Interviewer: The target is a DUF1579 domain-containing protein from Brevibacillus: MTNEHVNHTSQEVLKPDPALSHLNVFVGKWMIEGLITESPSEPAVKLKAIDTYEWLPGGFFLIHHVDGLIGDKEVKTIEIIGYDASNQVYFTHAYDNHGSMASYYANLLGRDWKITGNTERFSGKFSVDGNTLIGTWELLGNDEKWTHWMDIRLTKVE

The starting minibinder is: MERKTLREFVEEVERFPISDPEFRRALRILSGPRNQYGNAIVEVEYDEDGRPSVSISSGSLPYPLNVYLAREARAVLEIKRRQ

A model of the two together, with the target as the first chain:
Amino acid sequence: MTNEHVNHTSQEVLKPDPALSHLNVFVGKWMIEGLITESPSEPAVKLKAIDTYEWLPGGFFLIHHVDGLIGDKEVKTIEIIGYDASNQVYFTHAYDNHGSMASYYANLLGRDWKITGNTERFSGKFSVDGNTLIGTWELLGNDEKWTHWMDIRLTKVE
Amino acid sequence: MERKTLREFVEEVERFPISDPEFRRALRILSGPRNQYGNAIVEVEYDEDGRPSVSISSGSLPYPLNVYLAREARAVLEIKRRQ
């Protein structure tokens, strides 16, 4: 190692935080089966989609696409996932073909994938082999109680 | 077609003294996101029998959630018209 290499190493190209490599479990193609829960007056609504995750070149951002149907309406979403090292949390930004957008924070603790927003949260768990993710979305009411409103199952496709 | 924000929609319906448990549950659900997503647009149409249909459109509300909230808004309106 030369003195100049030591200085260049301190000034070198940023590398992705090691926490991002934990998201490799997502990489690939998945089938989404989802269900917006029924209520006494409204039937359940099915969601079916193809879900893909791939790294943006450089490894700093995981790119997630959803292409499917909620009931009879098309949904096409792009989501960008990154890592905030200062706060030790993943963050997500999603945009879809209905002009909708959402931003969340997330954590991966063992096989538990948790997504948190101000009024919404997701709690899911990967199977031991990493090929299935099952979870639920909840919405915070004005009574500070969480209401389960959507179930999600992702199954990795060969 | 009637159009109002989610905030306006919730403010209008919460003034009705309806004790129906389904109405109150749906109202609590709609009220939670009213500050974060208060500018989402609630569109209501009534058919010839007076039955409501509801859609929500917004640049700030994820689509699966707007489908869910539209259903809760429809439920609120349906129960209200039966009072």

Designer: All structures and binding outcomes here are computed predictions, not measurements.

Interviewer: In the binder, R25 grazes the target's S39 and T147, L69 grazes its L139, and R74 salt-bridges its E42. Would you expect R25F, L69Q and R74F to loosen the hold?

Designer: Yes, the predicted hold loosens sharply, with no reliable pose. Losing the charge pair may contribute. The starting design remains our template.

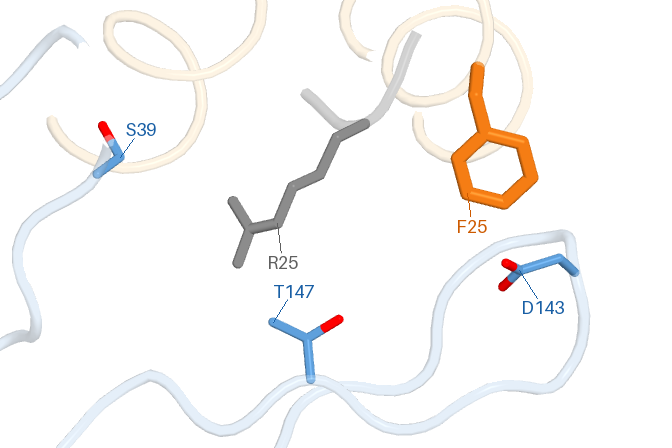
R25F overlaid on the template's pose near target S39, D143 and T147, with old side chains gray, new ones orange and target residues blue. The close-ups each come from a single predicted structure, whose polar contacts are dashed; the text goes by what most predictions agree on, which may be fewer bonds.

Interviewer: Y37 hydrogen-bonds to target E120, R71 to the target's T37 and P43 backbone, and E72 brushes its S39. Suppose Y37W, R71Y and E72L were present. A poorer binder?

Designer: Yes, far poorer in the prediction, and its placement is uncertain. The new rings may be unable to reproduce those hydrogen bonds.

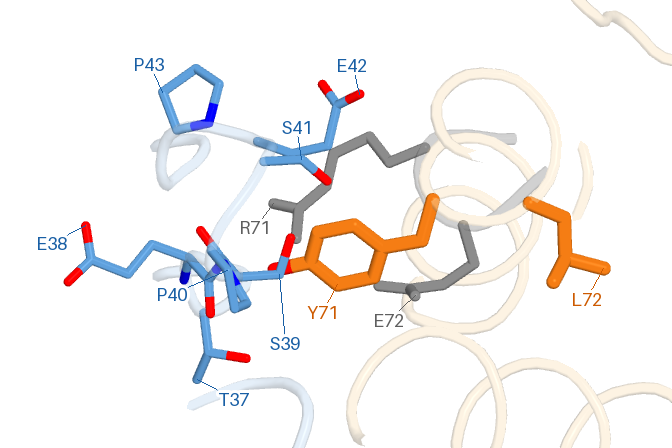
R71Y and E72L overlaid on the template's pose beside target T37 through P43.

Interviewer: G32 skims target L140 and G141, G59 pairs backbones with target M101, and P62 rests on target A102. True or false: G32I, G59P and P62S would boost affinity.

Designer: False; predicted affinity stays level. I32 settles against target L139 through G141 and P59 keeps the backbone bond, but S62 makes little contact and binder R28 loses its backbone bond to target N142. Gains and losses may cancel.

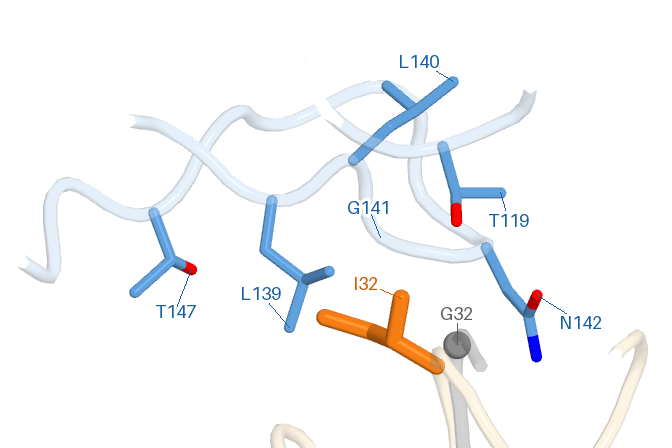
G32I near target T119 and L139 through N142.

Interviewer: P33 brushes target T119, S60 brushes target M101, and L61's backbone bonds to target S100. Would P33E, S60F and L61F loosen the hold?

Designer: No, the modelled hold is about unchanged. F61 adds a backbone bond to target M101, while E33 and F60 touch little. This loop's backbone bonding may tolerate different side chains.

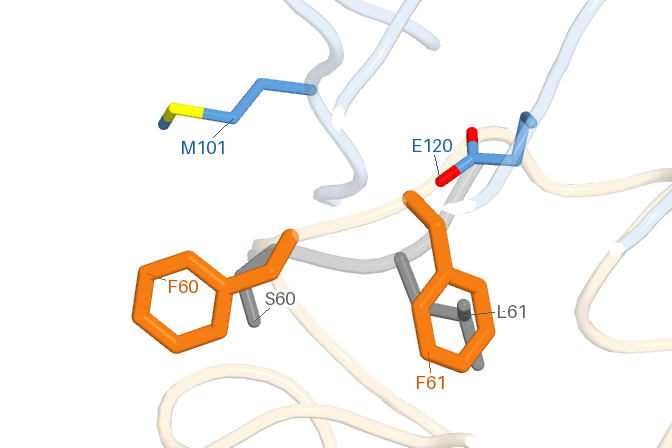
L61F and S60F with target M101 and E120.

Interviewer: R28 salt-bridges target D143 and pairs backbones with its N142, while I29 grazes its L139 and T147. Suppose R28N and I29L were present. A poorer binder?

Designer: No, a better one by prediction, and this mutant becomes the template. N28 trades the salt bridge for hydrogen bonds to target D143 and the N142–D143 backbone, and L29 nestles against target L139 and T147. A short amide plausibly suits that loop, though either swap could drive the gain.

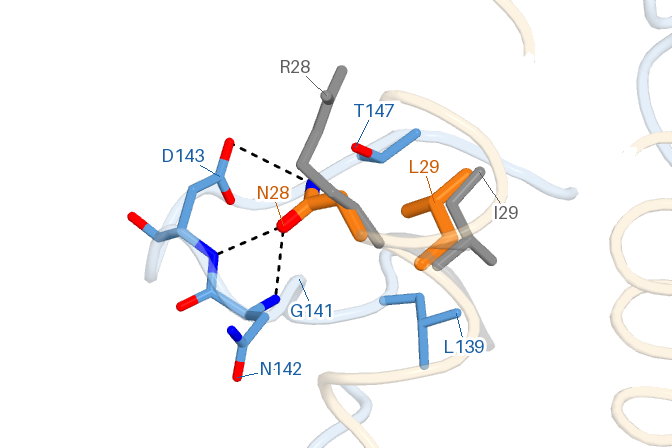
R28N and I29L against target L139, G141, N142, D143 and T147.

Interviewer: G32 skims target T119 and L140 through N142, and S60 skims its M101. True or false: G32I and S60N would boost affinity.

Designer: False; computed affinity goes down. I32 now leans on target T119, and N60 stays peripheral. G32I appeared in a neutral mutant earlier, and these contacts don't explain the drop.

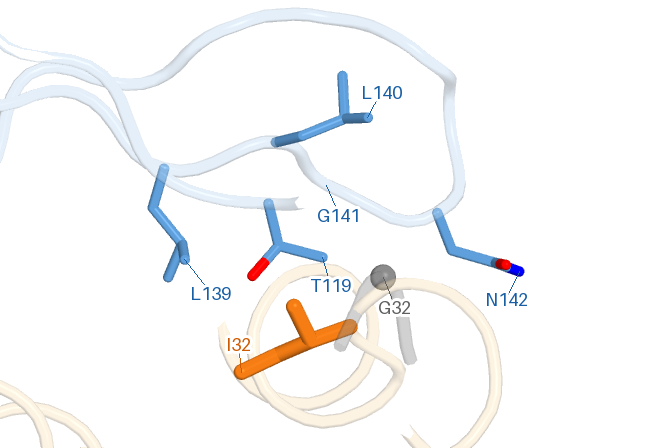
G32I beside target T119 and L139 through N142.

Interviewer: R25 brushes target S39 and P40, S60 brushes its M101, and P62 rests on its A102. Would R25H, S60T and P62L loosen the hold?

Designer: No, the expected hold is much the same. H25 meets target T147 and L62 spreads across target A94, D96 and S100 through A102, but binder Y37 and Y63 each give up some contact, perhaps offsetting that.

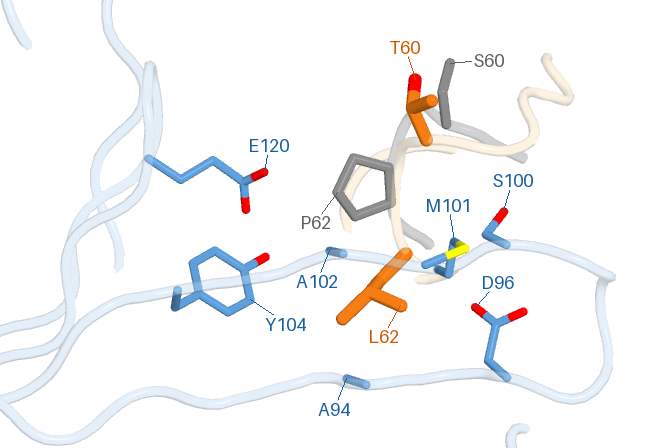
P62L and S60T near target A94, D96 and S100 through A102.

Interviewer: S58 hydrogen-bonds to the target's H98 backbone. L65 and Y68 share its L139 and W149, with L65 also against its E120. Suppose S58Y, L65Y and Y68F were present. A poorer binder?

Designer: Yes, a much poorer one is predicted. Y58 loses the hydrogen bond, while Y65 and F68 keep the same neighbors. The lost bond or crowding at 65 could be responsible.

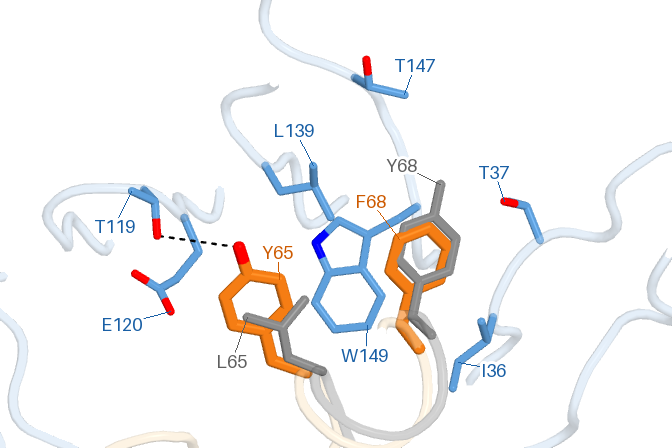
Y68F and L65Y near target I36, E120, L139 and W149.

Interviewer: L29 lies against target L139 and T147, E72 grazes its S39, and R74 pairs with its E42. True or false: L29P, E72P and R74E would boost affinity.

Designer: False; predicted affinity plunges, and no dependable pose emerges. Prolines could disrupt both binding helices, and E74 would put like charges together.

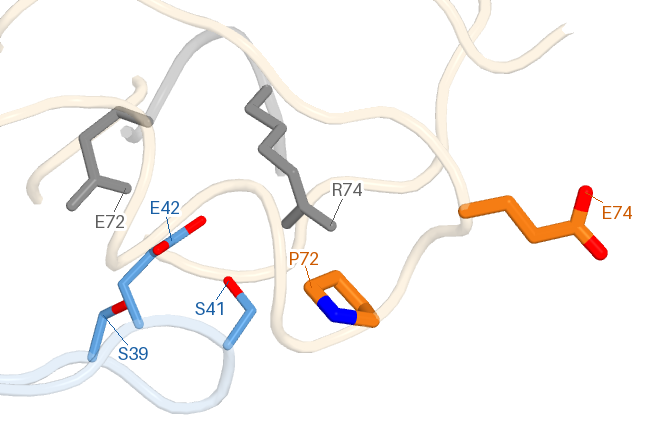
R74E and E72P overlaid on the template's pose near target S39, S41 and E42.

Interviewer: Y63 lies on target I70, V75 and H98, L29 on its L139 and T147, and S58 bonds to its H98. Would L29F, S58T and Y63R loosen the hold?

Designer: Yes, greatly, in the model. R63 gains a salt bridge to target D96 and F29 also reaches target G141, but T58 loses the hydrogen bond. The new charge pair may not make up for that bond or the missing ring.

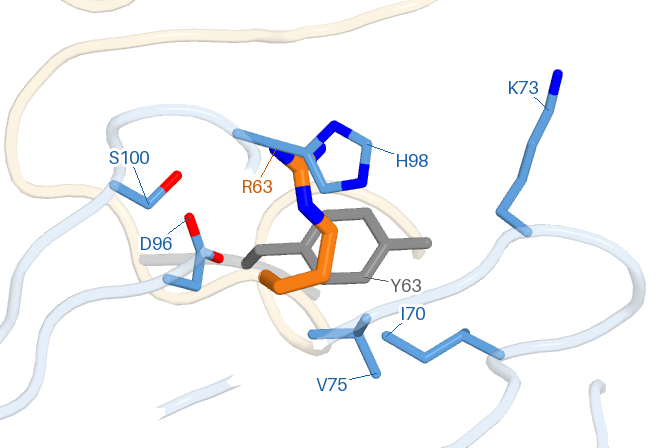
Y63R among target I70, V75, D96 and H98.

Interviewer: R25 skims target S39 and P40, S31 touches its N142, and Q36 hydrogen-bonds to its N118. Suppose R25M, S31K and Q36R were present. A poorer binder?

Designer: Yes, predicted to be far poorer, without a trustworthy pose. Long, positive side chains may fit badly at 31 and 36.

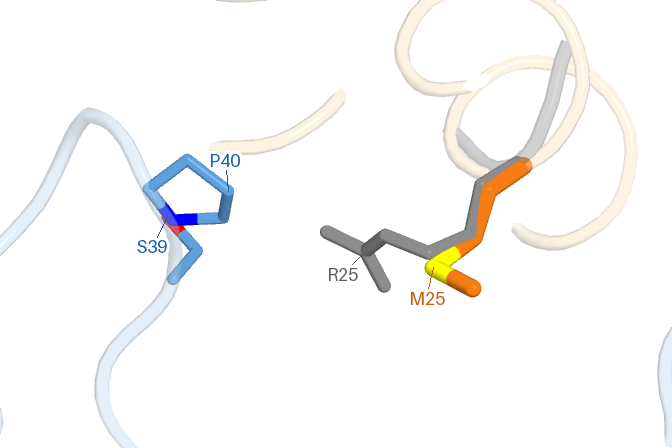
R25M overlaid on the template's pose near target S39 and P40.

Interviewer: Y68 covers target I36, L139 and W149, while S58 and R71 bond to the target's backbone at H98 and T37 respectively. True or false: S58M, Y68H and R71A would boost affinity.

Designer: False; computed affinity falls steeply. Both hydrogen bonds vanish, and H68 retains only target W149. A smaller, more polar ring probably covers this hydrophobic patch poorly.

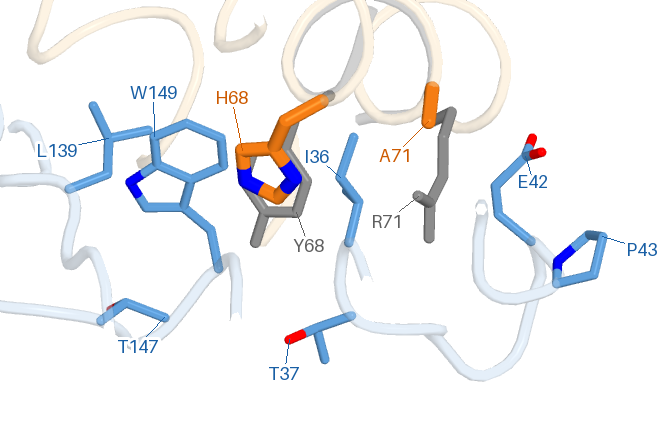
R71A and Y68H near target I36, T37, E42, L139 and W149.

Interviewer: N28 bonds to target N142 and D143, Y63 lies on its I70, V75 and H98, and R74 pairs with its E42. Would N28S, Y63F and R74L loosen the hold?

Designer: Yes, the predicted loss is large. S28 keeps the hydrogen bonds but fits less snugly, F63 keeps its neighbors, and L74 cannot form the salt bridge. I suspect that lost charge, though it is never changed alone.

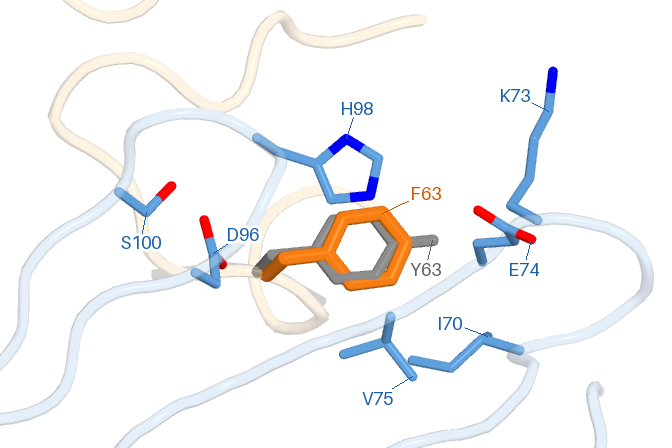
Y63F among target I70, K73, V75 and H98.

Interviewer: Y37 hydrogen-bonds to target E120, and E72 grazes its S39. Suppose Y37I and E72G were present. A poorer binder?

Designer: Yes, much poorer in the model, with no convincing pose. Isoleucine lacks tyrosine's hydroxyl, and glycine may destabilize the helix.

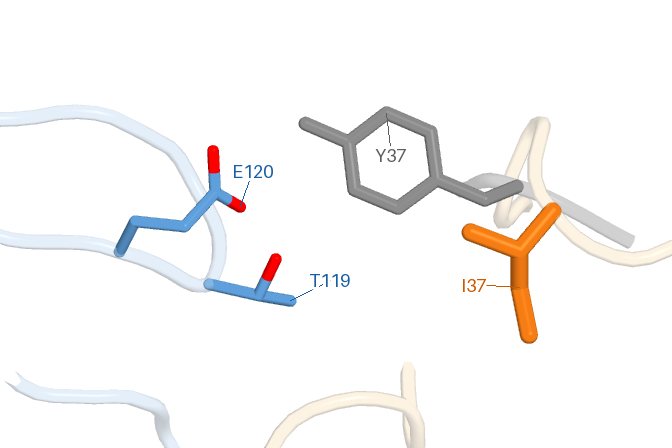
Y37I overlaid on the template's pose near target T119 and E120.

Interviewer: N35 has no lasting target contact, G59 pairs backbones with target M101, and E72 grazes target S39. True or false: N35K, G59P and E72M would boost affinity.

Designer: True, predicted affinity goes up, making this the template. K35 and M72 make no stable contact, and P59 keeps its bond. Elsewhere, binder E22 and Q36 gain hydrogen bonds to target S39 and T119 respectively, and R71 salt-bridges target E42. Proline might stiffen the loop, but G59P was also in a neutral mutant, so the credit is unclear.

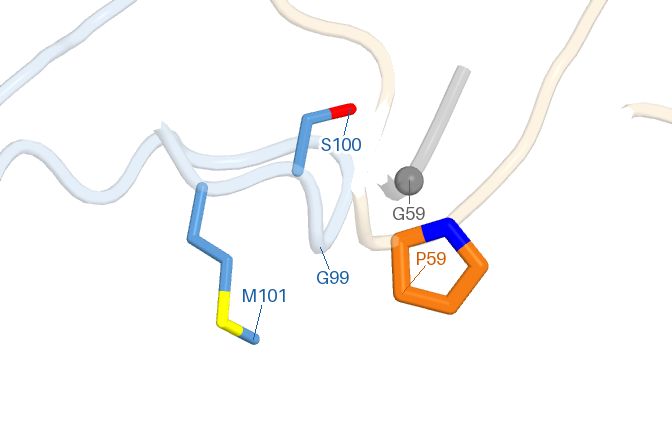
G59P beside target G99, S100 and M101.

Interviewer: Y63 lies on target I70, K73, V75 and H98, and L65 on its E120, L139 and W149. Would Y63E and L65K loosen the hold?

Designer: Yes, the modelled hold weakens drastically, and the pose becomes unreliable. Burying charges against these largely hydrophobic surfaces is probably costly.

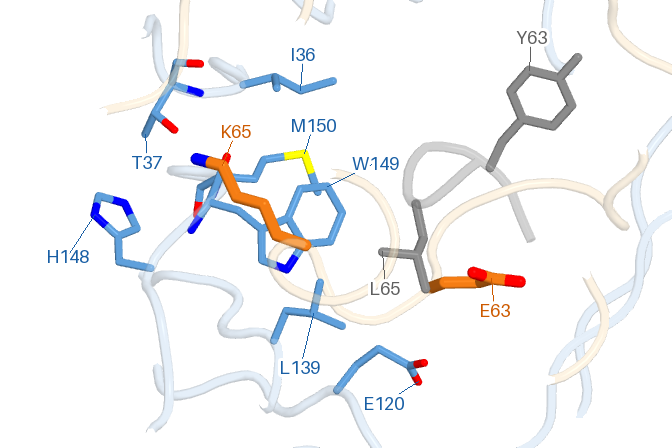
Y63E and L65K overlaid on the template's pose near target E120, L139, W149 and M150.

Interviewer: Which design comes out best?

Designer: The template carrying R28N, I29L, N35K, G59P and E72M, predicted with a confident interface to bind far better than the start: MERKTLREFVEEVERFPISDPEFRRALNLLSGPRKQYGNAIVEVEYDEDGRPSVSISSPSLPYPLNVYLARMARAVLEIKRRQ

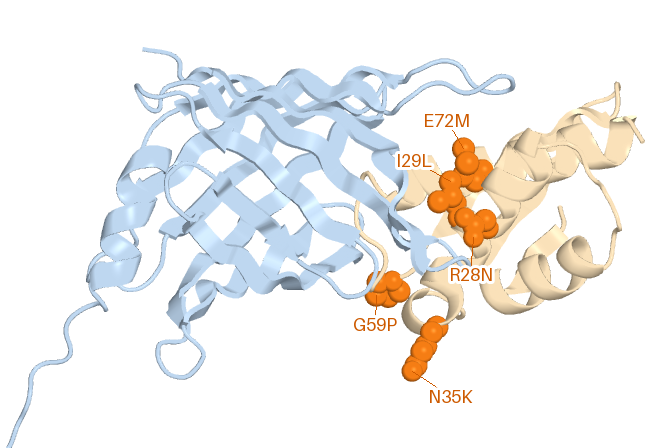
The final complex, with the target pale blue, the binder pale orange and changed side chains as orange spheres.

Interviewer: What does this target want from a binder?

Designer: The predictions favor a hydrophobic center, with binder L29, Y63, P64, L65, V67 and Y68 covering target I36, I70, L139 and W149. Around it, they favor asparagine at 28 for the target's N142–D143 loop, tyrosine at 37 for its E120, and arginines at 71 and 74 for its E42. Binder 59 and 61 supply backbone bonds, and 60 through 62 tolerate some variety.

They disfavor mutants that charge the center, shrink Y68, replace S58, Y37 or those arginines, or put prolines at helical positions 29 and 72. Since swaps always come in groups, each single-position preference is an inference.